The target is a Rho termination factor N-terminal domain-containing protein from Alicyclobacillus sendaiensis, possibly just one domain of it.

Target sequence: MRIFARQALRFDHPQKAEAPVFVRALDFSDVPDWVAESTMFKWAEEEGTVMRVDSKADEVKAENAAADPELKALRATAKELGIPGYTKMSKEQLTQAIEAAKAS

The binder is a nanobody, and residues are numbered sequentially along each chain rather than by an antibody scheme.

Starting sequence: QVQLQESGGGLVQAGGSLRLSCAKSGRTSSISAMGWFRQAPGKEREFVAAIELKYIYANYADSVKGRFTILRDKGMNTAYLQMNSLEPEDTAVYYCAASRYYTRYSSGYDFWGQGTQVTVSS

Predicted starting complex, target first:
Amino acid sequence: MRIFARQALRFDHPQKAEAPVFVRALDFSDVPDWVAESTMFKWAEEEGTVMRVDSKADEVKAENAAADPELKALRATAKELGIPGYTKMSKEQLTQAIEAAKAS
Amino acid sequence: QVQLQESGGGLVQAGGSLRLSCAKSGRTSSISAMGWFRQAPGKEREFVAAIELKYIYANYADSVKGRFTILRDKGMNTAYLQMNSLEPEDTAVYYCAASRYYTRYSSGYDFWGQGTQVTVSS
């Protein structure tokens, strides 16, 4: 089974019949089919941290999700704080500007 | 105003697991991040984990990476902390926090829960 994960996750077999499976953040992984029965997978799939990749459309969704979610979160924060020029800033510039805006 | 309701704390043996929950309510439309902090007796409050709710962007303290997982519900109203492979050093009061922006610094959080005790026995 091919999946995409937004976070690093550990999947435990429901009956402990297999070794735990680990997946990397913001990456695709090929995992045994029993992973779908793990408590962590059911929970993470329901809330959106993990998805099954069965089609080209799924691959596109996963690739879009992998496209620098930290930068997207920092830009959204900078927009909320009214920081000028936030769309042109690097992550480091955004972090510094957000910290400076908090002090105001 | 935003209210945070924590649950799921308790006593567990070393190597065990707990799940903490924190539900936000009230005027929550500006809340974009939720986090967990902890304070052990005689220590300062420390960062544990935080999640940016829209993009599911999360970070962890080094001491909990690989053992703890922060998740949210589909409605983005609840943050969860799944704690696995618990050690006695994880014993602390765990606080939920909410903010208008993602940060790992406690000073950036405007709203706080009352705390829930987690005790890990050897």
């Amino acid at each position: 089974m091919r999946i995409f994960a937004r976070q690093a996750l550990r999947f435990d077999h429901p009956q402990k019949a297999e070794a735990p499976v680990f997946v990397r953040a913001l990456d695709f992984s090929d995992v045994p089919d029993w992973v779908a029965e793990s408590t962590m997978f059911k929970w993470a799939e329901e809330e959106g941290t993990v998805m099954r990749v069965d089609s080209k459309a799924d691959e596109v969704k996963a690739e879009n999700a992998a496209a620098d979610p930290e930068l997207k979160a920092l830009r959204a924060t900078a927009k909320e704080l009214g920081i000028p020029g936030y769309t042109k800033m690097s992550k480091e510039q955004l972090t510094q500007a957000i910290e400076a805006a908090k002090a105001s | 105003q935003v209210q945070l309701q924590e649950s799921g704390g308790g006593l567990v043996q070393a190597g065990g697991s707990l799940r903490l929950s924190c539900a936000k309510s009230g005027r929550t439309s500006s809340i974009s991040a939720m986090g967990w902090f902890r304070q052990a007796p005689g220590k300062e409050r420390e960062f544990v984990a935080a999640i940016e709710l829209k993009y599911i962007y999360a970070n962890y303290a080094d001491s909990v990476k690989g053992r703890f997982t922060i998740l949210r519900d589909k409605g983005m109203n609840t943050a969860y902390l799944q704690m696995n492979s618990l050690e006695p050093e994880d014993t602390a009061v765990y606080y939920c926090a909410a903010s208008r922006y993602y940060t790992r610094y406690s000073s950036g959080y405007d709203f706080w829960g009352q705390g829930t005790q987690v005790t890990v026995s050897s």

The target site combines a loop and strand around R6, Q7 and L9, a helix running from M40 to E47, the loop at G48 and T49, and further helical surface between P69 and K102. The nanobody meets it with CDR2, CDR3 and one side of its framework. Nothing is measured in the lab: the structures are predicted, and each effect is judged from the computed interface.

## Round 1: I56L

Binder I56, in CDR2, rests against the target's loop residues R6, G48 and T49. With leucine in its place, predicted affinity is lower, and the parent sequence stays. L56 keeps R6 and G48 but trades T49 for E47. The two side chains are the same size, so the difference probably lies in shape: isoleucine branches closer to the backbone.

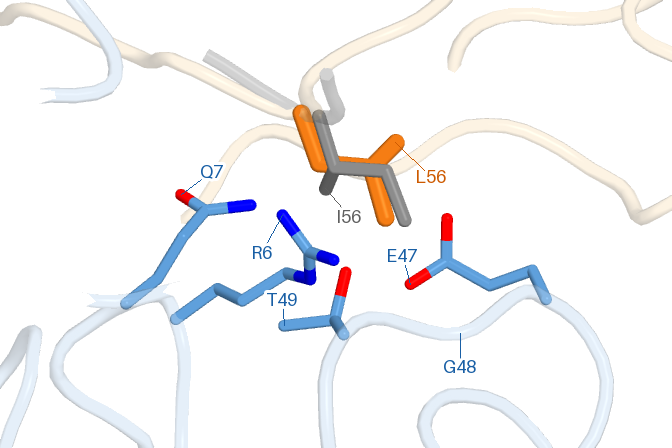
I56L beside target R6, Q7, E47, G48 and T49, with the old side chain in gray, the new one in orange and target residues in blue. Each close-up shows one of several predicted models, with close polar atoms joined by dashes; some don't hold up in repeat predictions, and the text doesn't count them.

## Round 2: Y105T

In CDR3, Y105 only grazes target E99 and K102. Changing it to threonine makes the modelled interaction stronger, and Y105T joins the parent sequence. T105 just brushes E99 and makes no new contact to explain the gain. Perhaps a smaller residue lets the loop settle more easily.

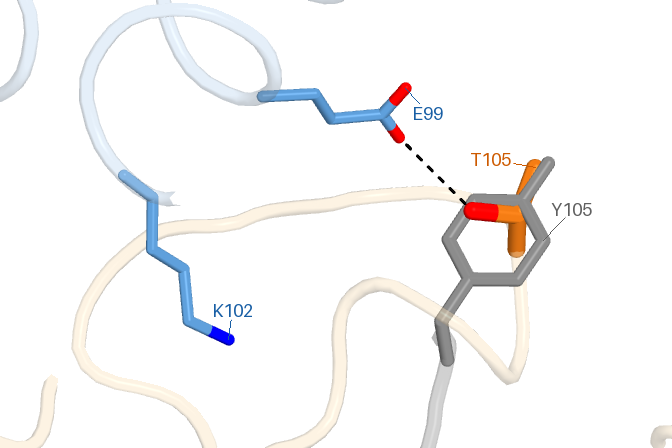
Y105T with target E99 and K102.

## Round 3: I56G

This mutation removes the side chain that lies against target R6, G48 and T49. It is predicted to be very harmful, and the binder can no longer be placed reliably. Glycine likely leaves a gap between the target loops while making CDR2 more flexible.

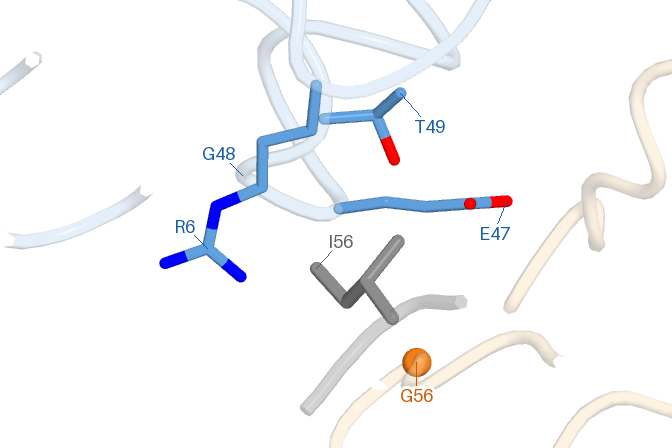
I56G with target R6, E47, G48 and T49.

## Round 4: Y55R

Y55, in CDR2, hydrogen bonds through its backbone to target R6 and lies against P69, K72 and A73. Arginine makes the modelled interaction much weaker, with no dependable binding arrangement. A flexible, charged chain is probably a poor substitute for a flat ring on this helix.

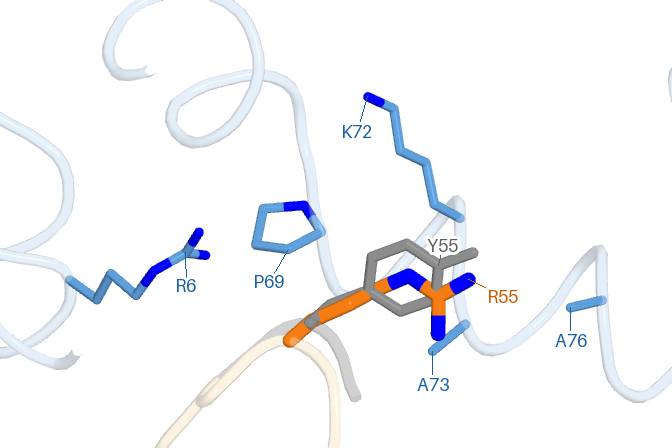
Y55R with target R6, P69, K72, A73 and A76.

## Round 5: I56Y

Tyrosine replaces the isoleucine that touches target R6, G48 and T49. Predicted affinity is far lower. Y56 contacts R6 and Q7 and hydrogen bonds to T49, and the framework finds new contacts with target Q7, A8 and E47. However, the backbone hydrogen bonds from binder Y55 to R6 and from binder I70 to Q7 disappear, as does the contact of binder T69 with M40. The ring seems too bulky to fit without shifting the interface.

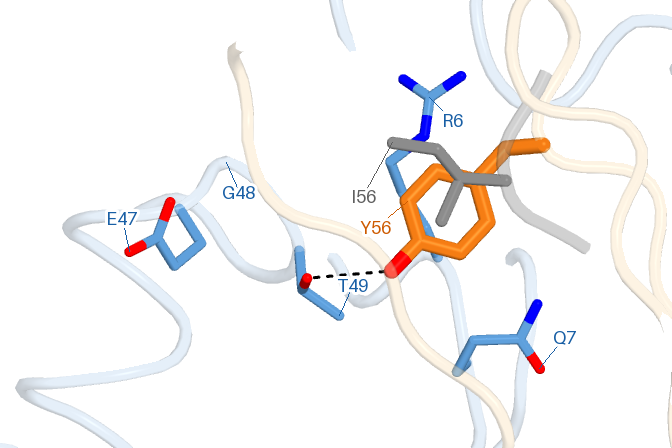
I56Y with target R6, Q7, E47, G48 and T49.

## Round 6: E52N

Binder E52, in CDR2, sits against target A73. The shorter, neutral asparagine is predicted to be very harmful and leaves the complex's geometry uncertain. A contact with alanine hardly explains so large an effect, though glutamate's length or charge may support the surrounding loops.

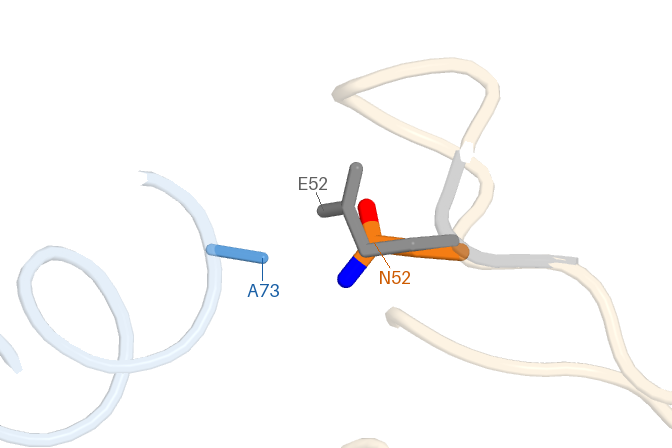
E52N with target A73.

## Round 7: G108D

G108, in CDR3, makes only glancing contact with target K102. With aspartate here, the modelled interaction gets much weaker. D108 does form a salt bridge with K102, and binder R100 now meets E80, but Y55 loses target A73 and I56 loses T49. The new charge pair may come at the cost of the CDR2 fit, or the loop may need glycine's flexibility.

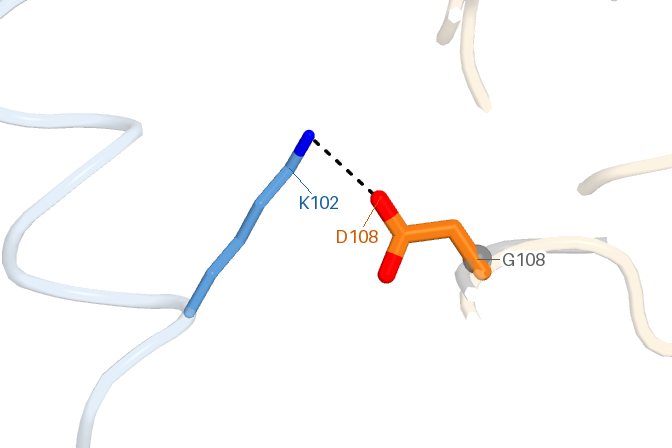
G108D with target K102, the old binder laid onto the new pose.

## Round 8: Y55K

Lysine takes the place of the tyrosine that covers target P69, K72 and A73 and bonds through its backbone to R6. Predicted affinity falls steeply, and no trustworthy pose emerges. As with arginine, the missing ring is a likely cause, and positive charge near K72 and R6 could add to the cost.

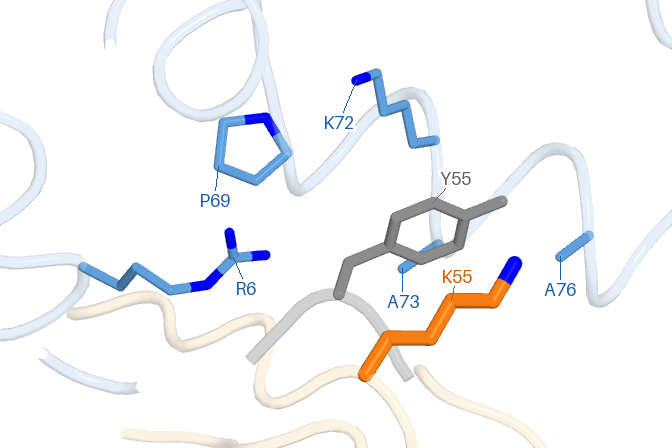
Y55K with target R6, P69, K72, A73 and A76.

## Round 9: A58V

A58, in CDR2, scarcely reaches target Q7. Valine is predicted to be helpful, and the parent sequence now carries Y105T/A58V. V58 sits properly against Q7, while in the framework L71 gains target M40 and Q82 loses W43. A modestly larger nonpolar side chain probably fills space that alanine leaves open.

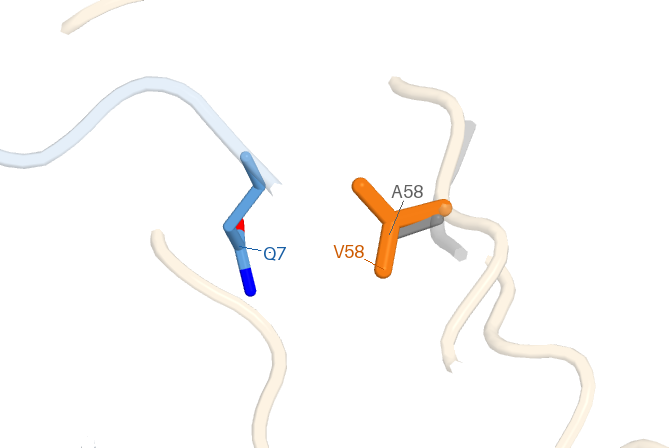
A58V with target Q7.

## Round 10: I56L

Leucine is tried again, now with T105 and V58 present and I56 still touching target R6, G48 and T49. The modelled interaction is again weaker. L56 retains R6 and G48 but misses T49, binder L71 loses M40, and binder R72 loses its salt bridge with E47. Losing T49 in both backgrounds suggests that isoleucine's shape suits this spot.

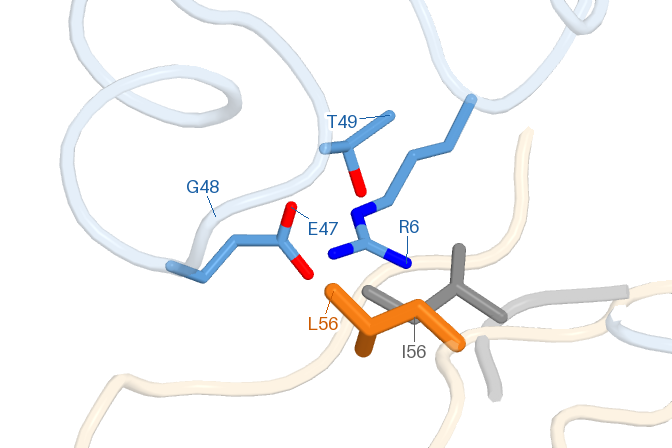
I56L with target R6, E47, G48 and T49.

## Round 11: Y55D

In the current parent sequence, Y55 contacts target K72 and A73 and keeps its backbone bond to R6. Aspartate gives a far lower predicted affinity, and the binder's position becomes unclear. Negative charge fares as poorly as positive charge despite the nearby K72, which points to loss of the ring as the shared problem.

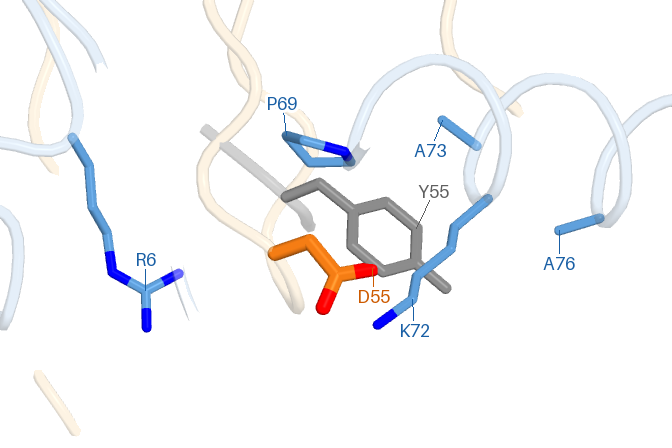
Y55D with target R6, P69, K72, A73 and A76.

## Round 12: Y55L

This mutation puts an uncharged, nonpolar side chain where Y55 meets target R6, K72 and A73. The predicted effect is strongly harmful. L55 preserves the backbone bond to R6 and still touches K72 and A73, so the contacts alone do not account for the drop. Tyrosine's broad aromatic surface or its hydroxyl may supply something that leucine cannot.

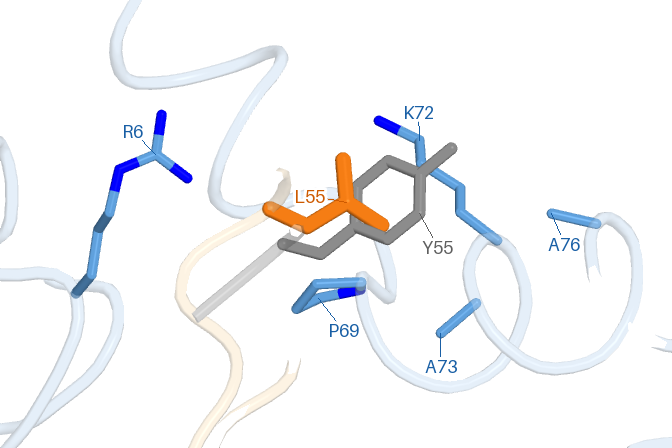
Y55L with target R6, P69, K72, A73 and A76.

## Round 13: R100M

R100, in CDR3, only skims target E80. Methionine weakens the modelled interaction greatly. M100 has no lasting contact with the target, and elsewhere binder I56 loses T49, L71 loses M40 and R72 loses its packing against E47. Arginine may offer longer-range attraction to E80, or hold CDR3 in a shape that helps seat the whole binder.

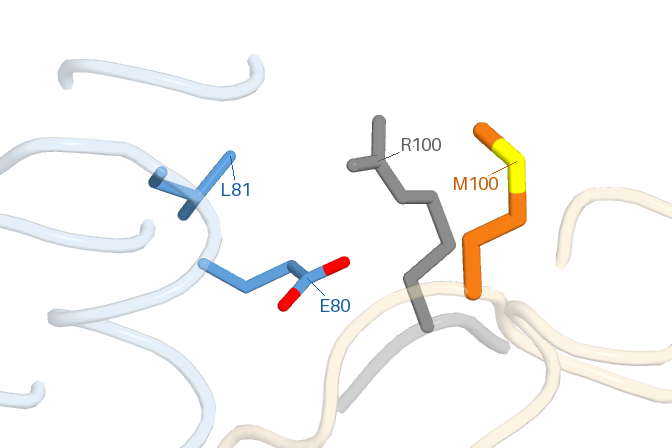
R100M with target E80 and L81.

## Round 14: Y57L

Y57, in CDR2, leans on target P69 and E70 and hydrogen bonds to E70. Predicted affinity is much lower with leucine. L57 still touches E70, but the hydrogen bond and the P69 contact are gone, and binder L71 loses M40. Leucine has neither a hydroxyl nor a ring to lay against proline, and either loss could matter.

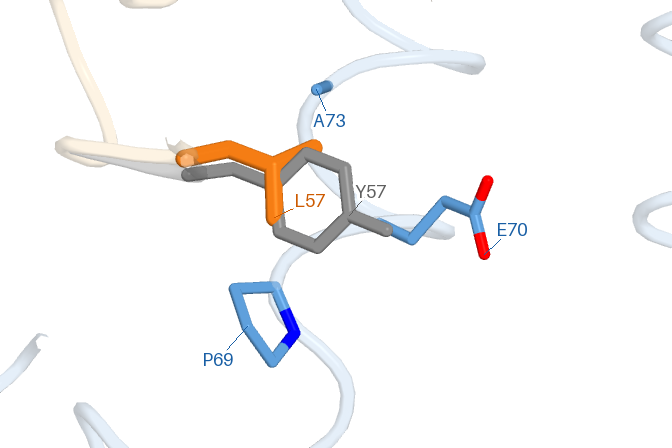
Y57L with target P69, E70 and A73.

## Round 15: A33Q

A33, in CDR1, has no consistent contact with the target. Replacing it with glutamine raises predicted affinity, so A33Q is carried forward. Q33 also stays clear of the target, but binder Y102 gains a hydrogen bond to E70. The effect appears indirect, perhaps through glutamine helping to position CDR3.

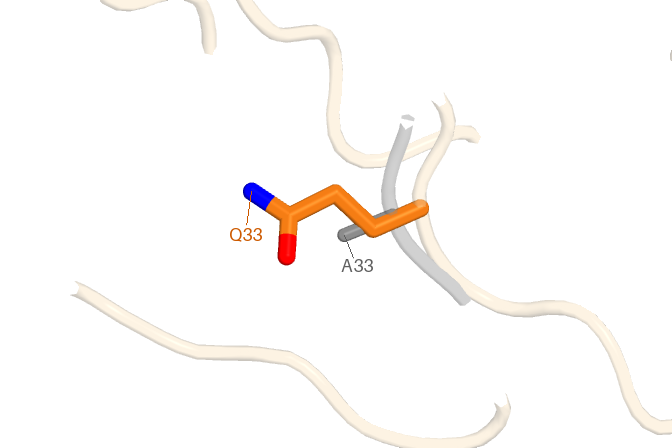
A33Q, with no target residue close enough to be drawn.

## Round 16: V58R

Binder V58 lies against target Q7. Arginine here is predicted to be very harmful and yields no convincing complex, so valine stays. The space beside Q7 seems to accommodate a small branched side chain but not a long, charged one.

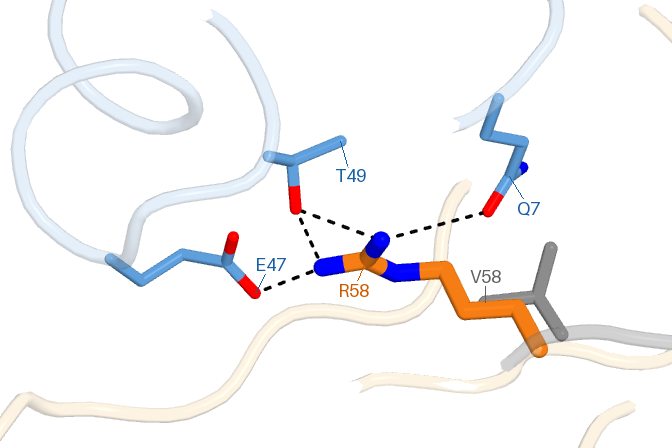
V58R with target Q7, E47 and T49.

## What the target wants

The best design carries A33Q/A58V/Y105T. Its modelled interaction is much stronger than that of the starting nanobody, and its interface is predicted with confidence.

Final sequence: QVQLQESGGGLVQAGGSLRLSCAKSGRTSSISQMGWFRQAPGKEREFVAAIELKYIYVNYADSVKGRFTILRDKGMNTAYLQMNSLEPEDTAVYYCAASRYYTRTSSGYDFWGQGTQVTVSS

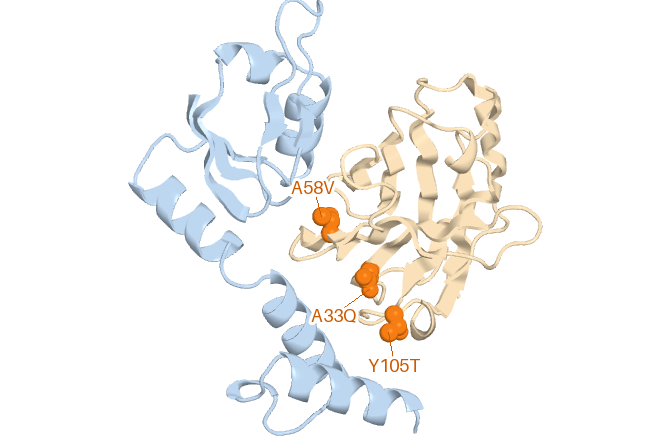
The whole final complex, with the target in pale blue, the binder in pale orange and the side chains that differ from the start as orange spheres.

The predictions favor a closely fitted CDR2: tyrosine at 55 against target P69, K72 and A73, isoleucine at 56 against R6, G48 and T49, tyrosine at 57 against P69 and E70, and a compact valine at 58 against Q7. E52, beside target A73, is also worth keeping.

In CDR3, binder Y101 covers target T77, E80, L81 and K102, while Y102 hydrogen bonds to E70 and T77, and R104 forms a salt bridge with E70. In the framework, R19, L71, Y80 and Q82 surround target W43, T69 meets M40, Y60 and the I70 backbone bond to Q7, and R72 pairs with E47. These residues are never mutated here, so their roles rest on the modelled structure alone.

At and beyond the edge of the interface, the predictions favor Q33 and the smaller T105, along with the original R100 and G108. They disfavor charged or aliphatic replacements for Y55, leucine at 57, a change of size or branching at 56, and a long charged side chain at 58. They also weigh against adding a hydrogen bond or salt bridge when it costs the existing CDR2 contacts.